# Designing a nanobody against a DUF3253 protein

The target was a DUF3253 domain-containing protein from Chelatococcus reniformis, possibly a single domain of it.

Target sequence: MTRLTGSAHHPCMARDETTSGQASAPDGARSGPPRPATAVAAQLEAAVFALIDRRGPGKTLDPTEVARAVGGMHPEGWGPLMQPLRRILAALAKDGRIVIYRKGKPIDPGDIRGIYRIGRAPPP

Starting nanobody (VHH): QVQLVESGGGLVQPRGSLRLSCAASGFTSSILFMSWYRQAPGKEREMVSTILRSSGRTNYSDSVKGRFTISRDNAKNTVYLHMNSLKPEDTAVYYCNAVAGYGNPWGQGTQVTVSS

Predicted complex (target, then binder):
């Protein structure tokens, strides 16, 4: 039992400057190394496929399940991931790697709007 | 929650090989997938490889395809990164990551240096 996820840190309501929406120390130096945006995108893509694998054939996912897997159960963690996730899902669907459904029917990835679900692509 | 410990880094000559290990402990049944990332000095952390826990499906960045292999031993809750044909540009700190349903832990990192 050696180390946790870089949790040697302390929260504070620092201000010294222009910190907006963040709780305490400067954003990039709060706790552990900053997480780059490319790592989050890679995690979101992997989460899509991990959850599709677990859900099984013929079943679909709510996109918030993917965002929560990466960002946690609190809306402040997963909510900001929904926009980047939508872009990732559109690209995956354009490449034929997933299918996006609205109201139970496949849709063109360029037409994602409203409530949608994510499903497994058919085999090539 | 889940804790991750990497090992296996070191100094190696070009075209050499290394095997990195990442041992997971804690609520490991919650893990959806595990990944290796790397961060070279002055660069952003980038994905190297991912393995899905349920299916074992793998994915690799283009820069390592054909040279690196990720594998797992579920009985030991450990994933490995087998690195072959190493190049100076593979020099980086390598980090293990798990996405685990309600946690997204990282290991402490292990240094890999490929000398020129």
């Amino acid at each position: 039992m050696t180390r946790l996820t870089g949790s040697a840190h302390h929260p504070c309501m620092a201000r010294d400057e222009t910190t907006s929406g963040q709780a305490s120390a400067p954003d990039g130096a709060r706790s552990g190394p900053p997480r780059p945006a490319t790592a989050v995108a890679a995690q979101l893509e992997a989460a899509v496929f991990a959850l599709i694998d677990r859900r099984g054939p013929g079943k679909t996912l709510d996109p918030t399940e993917v965002a929560r897997a990466v960002g946690g159960m609190h809306p402040e963690g997963w909510g900001p991931l929904m926009q980047p996730l939508r872009r990732i899902l559109a690209a995956l669907a354009k490449d034929g790697r997933i299918v996006i459904y609205r109201k139970g029917k496949p849709i063109d990835p360029g037409d994602i709007r409203g409530i949608y679900r994510i499903g497994r692509a058919p085999p090539p | 929650q889940v804790q991750l410990v990497e090992s296996g880094g070191g100094l190696v000559q070009p075209r050499g090989s290394l095997r990195l290990s990442c041992a997971a402990s804690g609520f490991t049944s919650s893990i959806l997938f595990m990944s290796w990332y790397r961060q070279a000095p002055g660069k952003e952390r980038e994905m190297v490889s991912t393995i899905l826990r349920s299916s074992g499906r793998t994915n690799y960045s283009d820069s390592v395809k054909g040279r690196f292999t990720i594998s797992r031993d579920n009985a030991k809750n450990t994933v490995y990164l087998h690195m072959n044909s190493l190049k100076p540009e593979d020099t980086a700190v390598y980090y293990c990551n798990a996405v685990a349903g309600y946690g997204n832990p990282w290991g402490q990192g292990t240094q890999v240096t490929v000398s020129s």

The site was largely helical, spanning target T38 to R54 along with A69 and V70. It offered alanine-rich surface, polar Q43, and charged D53 and R54. Numbering is sequential along each chain rather than by an antibody scheme.

All structures and effects on binding here came from computation, not experiment. In each round, a script made one mutation in the running best binder, initially the starting nanobody.

## Round 1: A to I at position 100

Binder A100, in CDR3, had no steady target contact. Changing it to I was predicted to render the binder far less potent at binding than the running best.

I100 only grazed target A69, the binder shifted, and its V99 lost contact with target Q43. The branched side chain probably disturbed the loop while burying little.

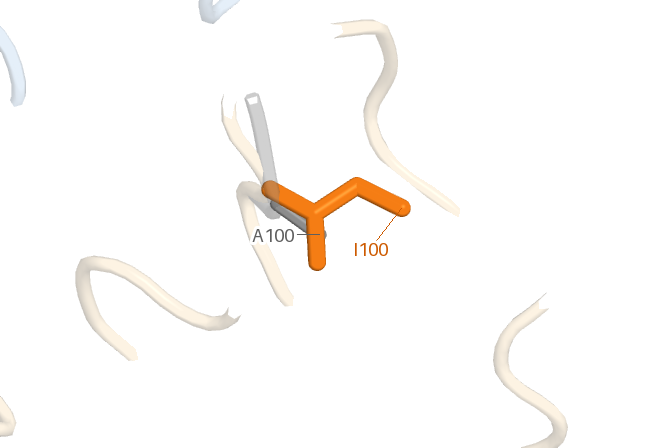
A to I at position 100, with no target residue near enough to draw; close-ups show the old side chain in gray, the new in orange and target residues in blue. These views use one predicted model apiece and draw its polar contacts as dashes; the text follows the consensus of the predictions, so the two can differ.

## Round 2: L to I at position 32

Binder L32, in CDR1, lay against target L51 and R54. The change to I was expected to weaken the complex greatly.

The variant could not be placed reliably on the target. Isoleucine matches leucine in size but branches nearer the backbone, so shape may have mattered as well as hydrophobicity.

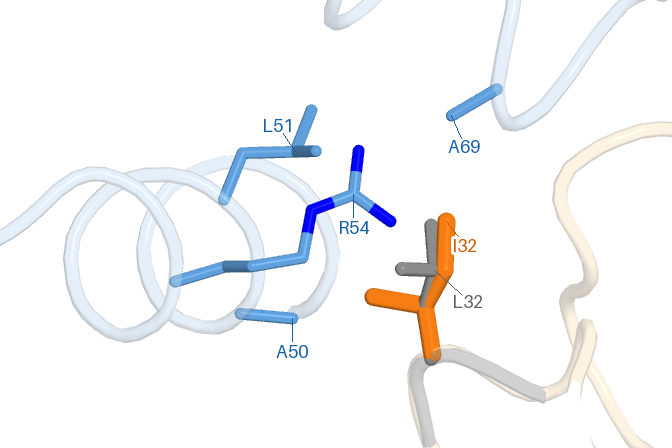
L to I at position 32, overlaid on the earlier pose with target A50, L51, R54 and A69.

## Round 3: S to G at position 55

Binder S55, in CDR2, hydrogen-bonded to target D53. The G variant was predicted to bind much less strongly.

G55 kept no steady contact, and the binder moved. Losing the hydroxyl and loosening the backbone could both have contributed.

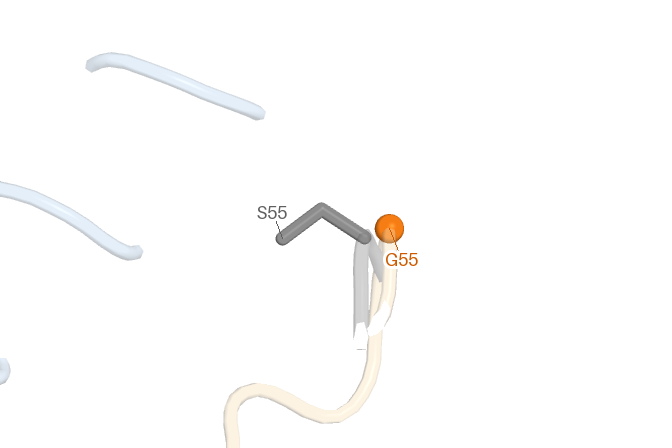
S to G at position 55, with no target residue near enough to draw.

## Round 4: V to F at position 99

Binder V99, in CDR3, rested against target Q43, A69 and V70. Following the change to F, the modelled complex was far less stable.

No dependable binding arrangement emerged. The ring was probably too large for the space valine occupied.

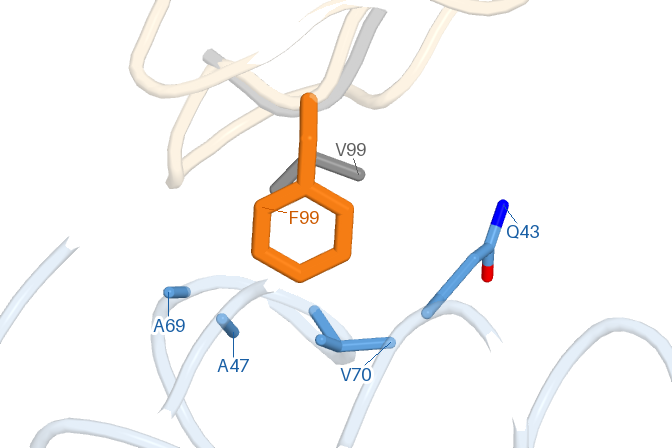
V to F at position 99, overlaid on the earlier pose with target Q43, A47, A69 and V70.

## Round 5: N to W at position 104

Binder N104, in CDR3, hydrogen-bonded to target Q43 and the backbone of target V70. With W there, predicted binding weakened sharply.

The variant's placement was uncertain. A bulky indole presumably could not reproduce the bonds of a compact amide.

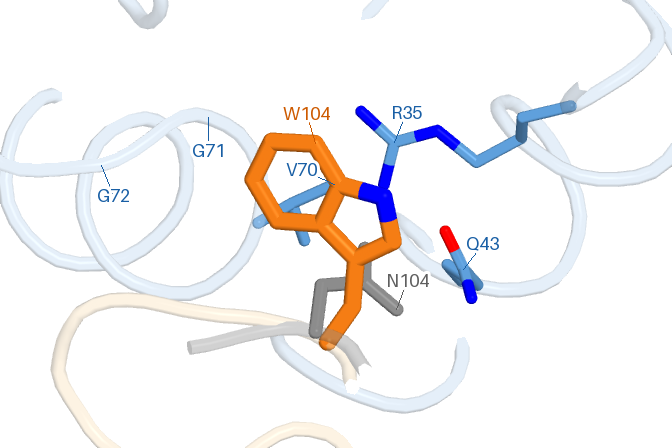
N to W at position 104, with target R35, Q43, V70, G71 and G72.

## Round 6: N to Y at position 97

Binder N97, in CDR3, also hydrogen-bonded to target Q43. In the Y variant, computed binding was much weaker than in the running best.

Y97 merely brushed target R35, Q43 and V70. In the shifted pose, binder Y37 bonded to target Q43 and binder N104 to the target A69 backbone. However, binder V99 and N104 lost target Q43, and binder M47 lost target A42. The ring seemed to disrupt the network around that glutamine.

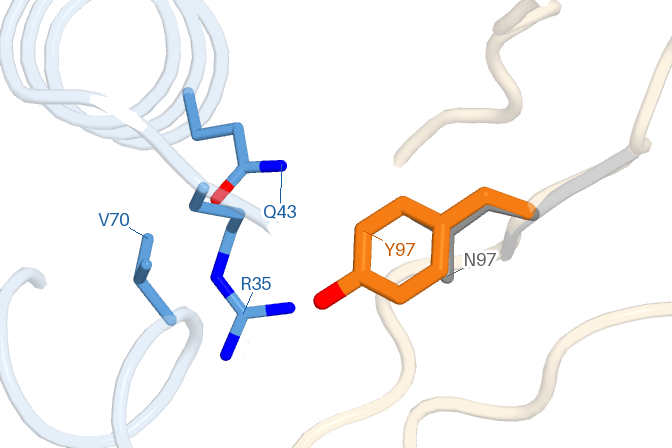
N to Y at position 97, with target R35, Q43 and V70.

## Round 7: N to T at position 104

Binder N104 still linked target Q43 and the V70 backbone. Changing it to T was predicted to make the binder far less potent at binding.

The binder moved, and T104 leaned on target V70 without either hydrogen bond. Threonine, though polar, was probably too short to span both partners.

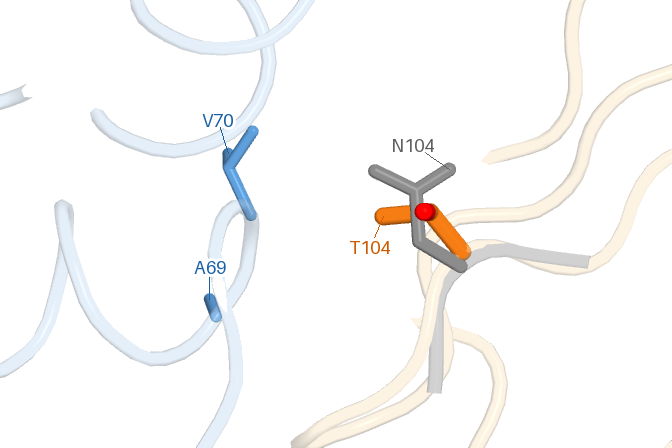
N to T at position 104, with target A69 and V70.

## Round 8: L to Y at position 52

Binder L52, in CDR2, sat against target F49 and A50. The change to Y was expected to strengthen the complex, and this variant became the running best.

Y52 retained those contacts and reached target A46. As the pose adjusted, binder F33 gained target A50, while binder S55 lost its bond to target D53, which was therefore not indispensable. Alanines leave a helix face open, and a broad ring probably covered it better.

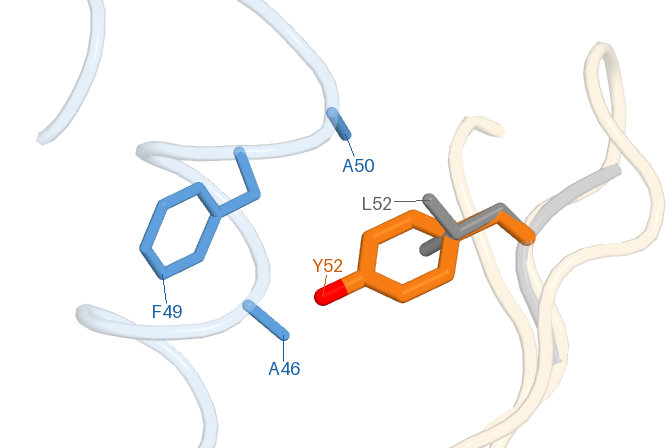
L to Y at position 52, with target A46, F49 and A50.

## Round 9: Y to R at position 52

Binder Y52 now covered target A46, F49 and A50. The R variant was predicted to bind far less strongly.

The model could not settle on a trustworthy pose. Despite target D53 nearby, a flexible, charged side chain likely suited this nonpolar patch poorly.

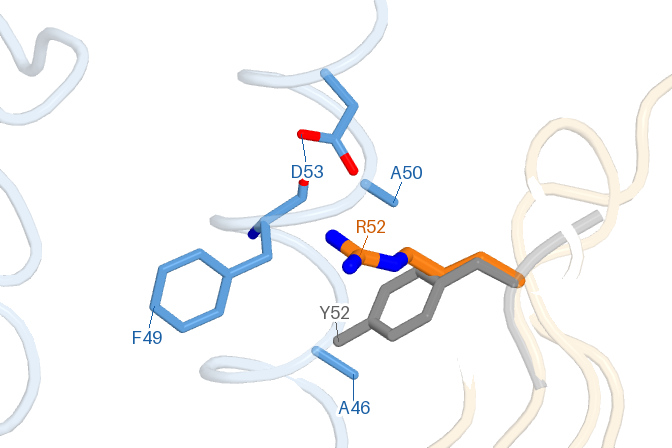
Y to R at position 52, overlaid on the earlier pose with target A46, F49, A50 and D53.

## Round 10: N to P at position 104

In the Y52 design, binder N104 again bonded to target Q43 and the V70 backbone. Following the change to P, the modelled complex was much less stable.

P104 pressed against target Q43 in an altered pose. Proline's side chain cannot hydrogen-bond and restricts the backbone, either of which could explain the loss.

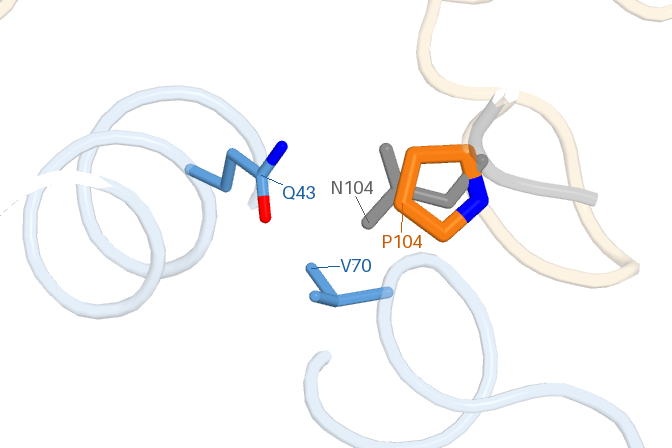
N to P at position 104, with target Q43 and V70.

## Round 11: N to Y at position 104

The amide of binder N104 remained tied to target Q43 and the V70 backbone. When Y replaced it, predicted binding fell steeply.

No reliable pose was found. As with tryptophan, the ring probably could not fit where the amide had bonded.

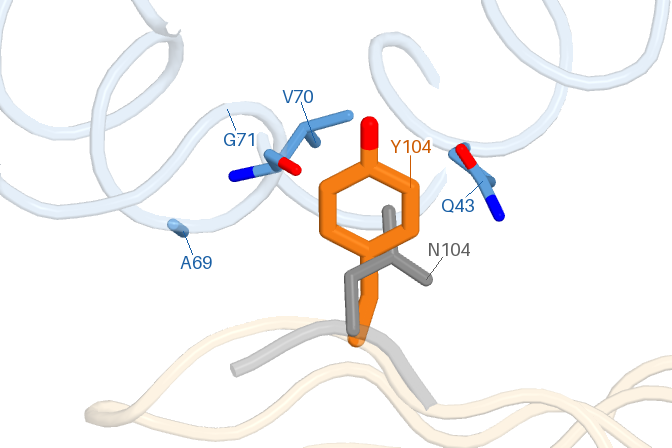
N to Y at position 104, overlaid on the earlier pose with target Q43, A69, V70 and G71.

## Round 12: N to S at position 97

Binder N97 held its hydrogen bond to target Q43. In the S variant, computed binding was far weaker than in the running best.

S97 kept that bond, but the binder shifted. Its R45 gained target P36 and its N104 gained target R35, while N104 lost the target V70 backbone and binder M47 lost target A42. The shorter side chain may have reached its partner only at its neighbours' expense.

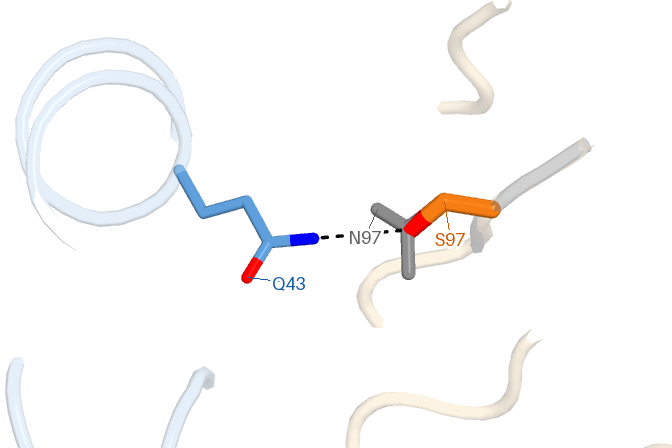
N to S at position 97, with target Q43.

## Round 13: L to D at position 32

Binder L32 lay against target L51 and R54. Changing it to D was predicted to leave the binder far less potent at binding.

The docking arrangement was uncertain. Aspartate could in principle pair with target R54, but it probably gave up needed nonpolar contact. With the isoleucine result, this suggested a preference for both leucine's chemistry and its shape.

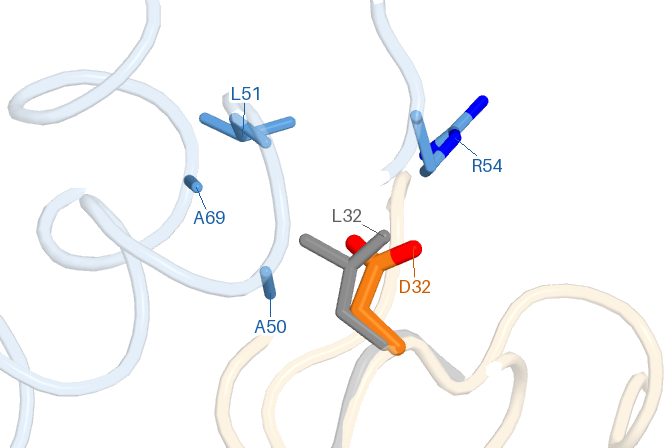
L to D at position 32, overlaid on the earlier pose with target A50, L51, R54 and A69.

## Round 14: G to E at position 101

Binder G101, in CDR3, made no lasting target contact. The change to E was expected to strengthen the complex, and the variant, carrying Y52 and E101, became the running best.

E101 formed a salt bridge with target R54. The pose shifted, and binder framework residue E44 gained a hydrogen bond to target T38. Unlike aspartate at position 32, this acid could engage the arginine without sacrificing a contacting side chain, which probably explained the benefit.

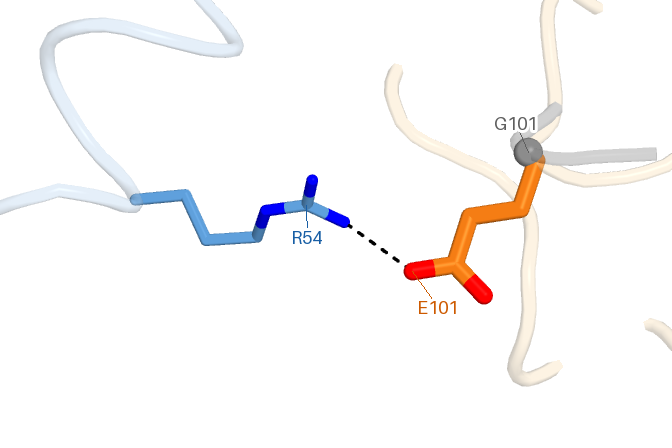
G to E at position 101, with target R54.

## Round 15: N to T at position 104

With E101 present, binder N104 still bonded to target Q43 and the V70 backbone. The T variant was predicted to bind much less strongly.

This time T104, in a shifted pose, both touched target V70 and bonded to its backbone. The bond to target Q43 was again missing, suggesting that one partner was not enough.

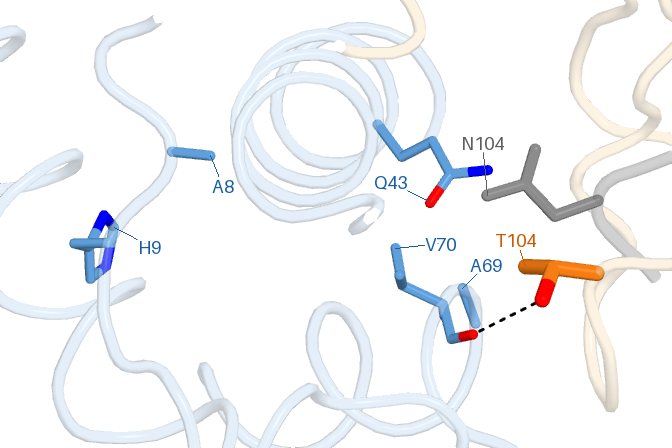
N to T at position 104, with target A8, H9, Q43, A69 and V70.

## Round 16: A to I at position 100

Binder A100 now lightly touched target A69. Following the change to I, the modelled complex was far less stable.

I100 made the same marginal contact, and the binder moved. The contacts did not explain so large a loss, though the loop may have tolerated bulk poorly.

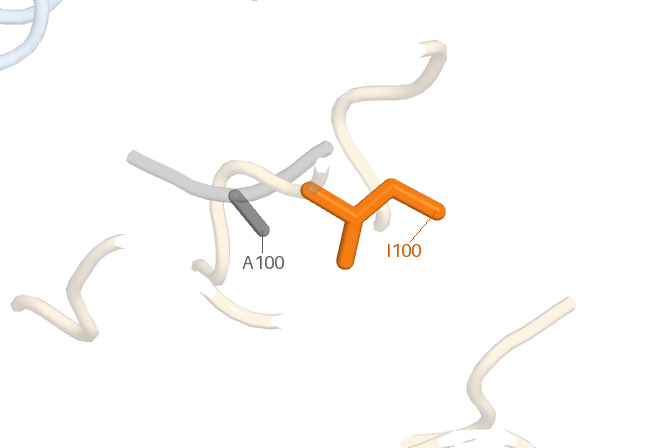
A to I at position 100, with no target residue near enough to draw.

## Round 17: N to Y at position 104

Binder N104 continued to bridge target Q43 and the V70 backbone. When Y was introduced, predicted binding weakened greatly.

Again the variant had no convincing placement. The salt bridge added elsewhere apparently could not offset replacing the amide with a ring.

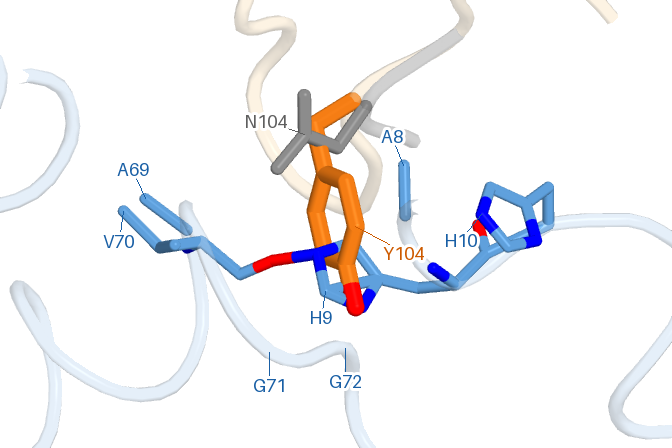
N to Y at position 104, overlaid on the earlier pose with target residues including H10, A69, V70 and G71.

## Round 18: Y to S at position 52

Binder Y52 spanned target A46, F49 and A50. In the S variant, computed binding was weaker than in the running best.

S52 only skimmed target A50. As the binder shifted, its T50 met target A46 and its S55 regained the bond and contact with target D53, but its E101 lost the salt bridge to target R54. A hydroxyl alone apparently could not substitute for the ring.

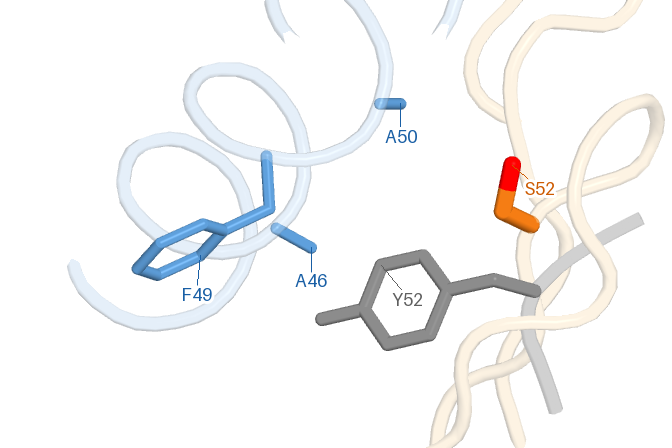
Y to S at position 52, with target A46, F49 and A50.

## What this target wants from a binder

The overall best design came from round 14 and carried L to Y at position 52 and G to E at position 101. It had a confidently modelled interface and was predicted to bind more strongly than the starting nanobody.

Final sequence: QVQLVESGGGLVQPRGSLRLSCAASGFTSSILFMSWYRQAPGKEREMVSTIYRSSGRTNYSDSVKGRFTISRDNAKNTVYLHMNSLKPEDTAVYYCNAVAEYGNPWGQGTQVTVSS

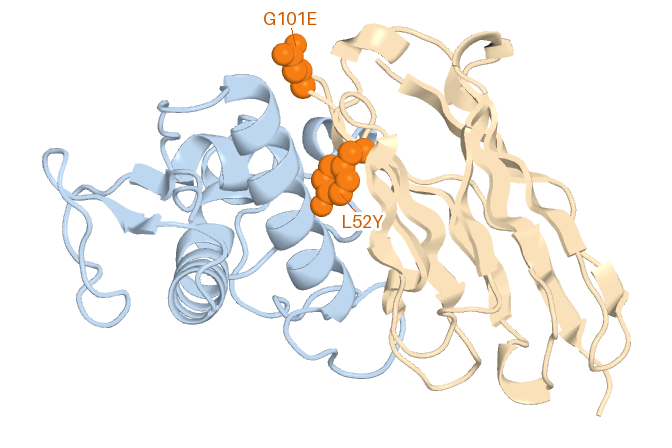
The final complex, with the target pale blue, the binder pale orange, and the mutated side chains Y52 and E101 as orange spheres.

The predictions favored nonpolar cover for the helix face: an aromatic tyrosine at binder position 52 over target A46, F49 and A50, and leucine at binder position 32 against target L51 and R54. Binder F33, Y37 and M47 extended this cover but were never mutated.

They also favored precisely placed polar groups. Asparagines at binder positions 97 and 104 engaged target Q43, with N104 also holding the target V70 backbone, and glutamate at binder position 101 paired with target R54. In the final model, binder R57 formed a salt bridge with target D53 and binder E44 bonded to target T38, although neither was tested by mutation.

The predictions argued against extra bulk at binder positions 99 and 100, glycine at 55, arginine or serine at 52, and isoleucine or aspartate at 32. They disfavored every replacement tried for the asparagines at 97 and 104, even small polar ones that preserved a hydrogen bond.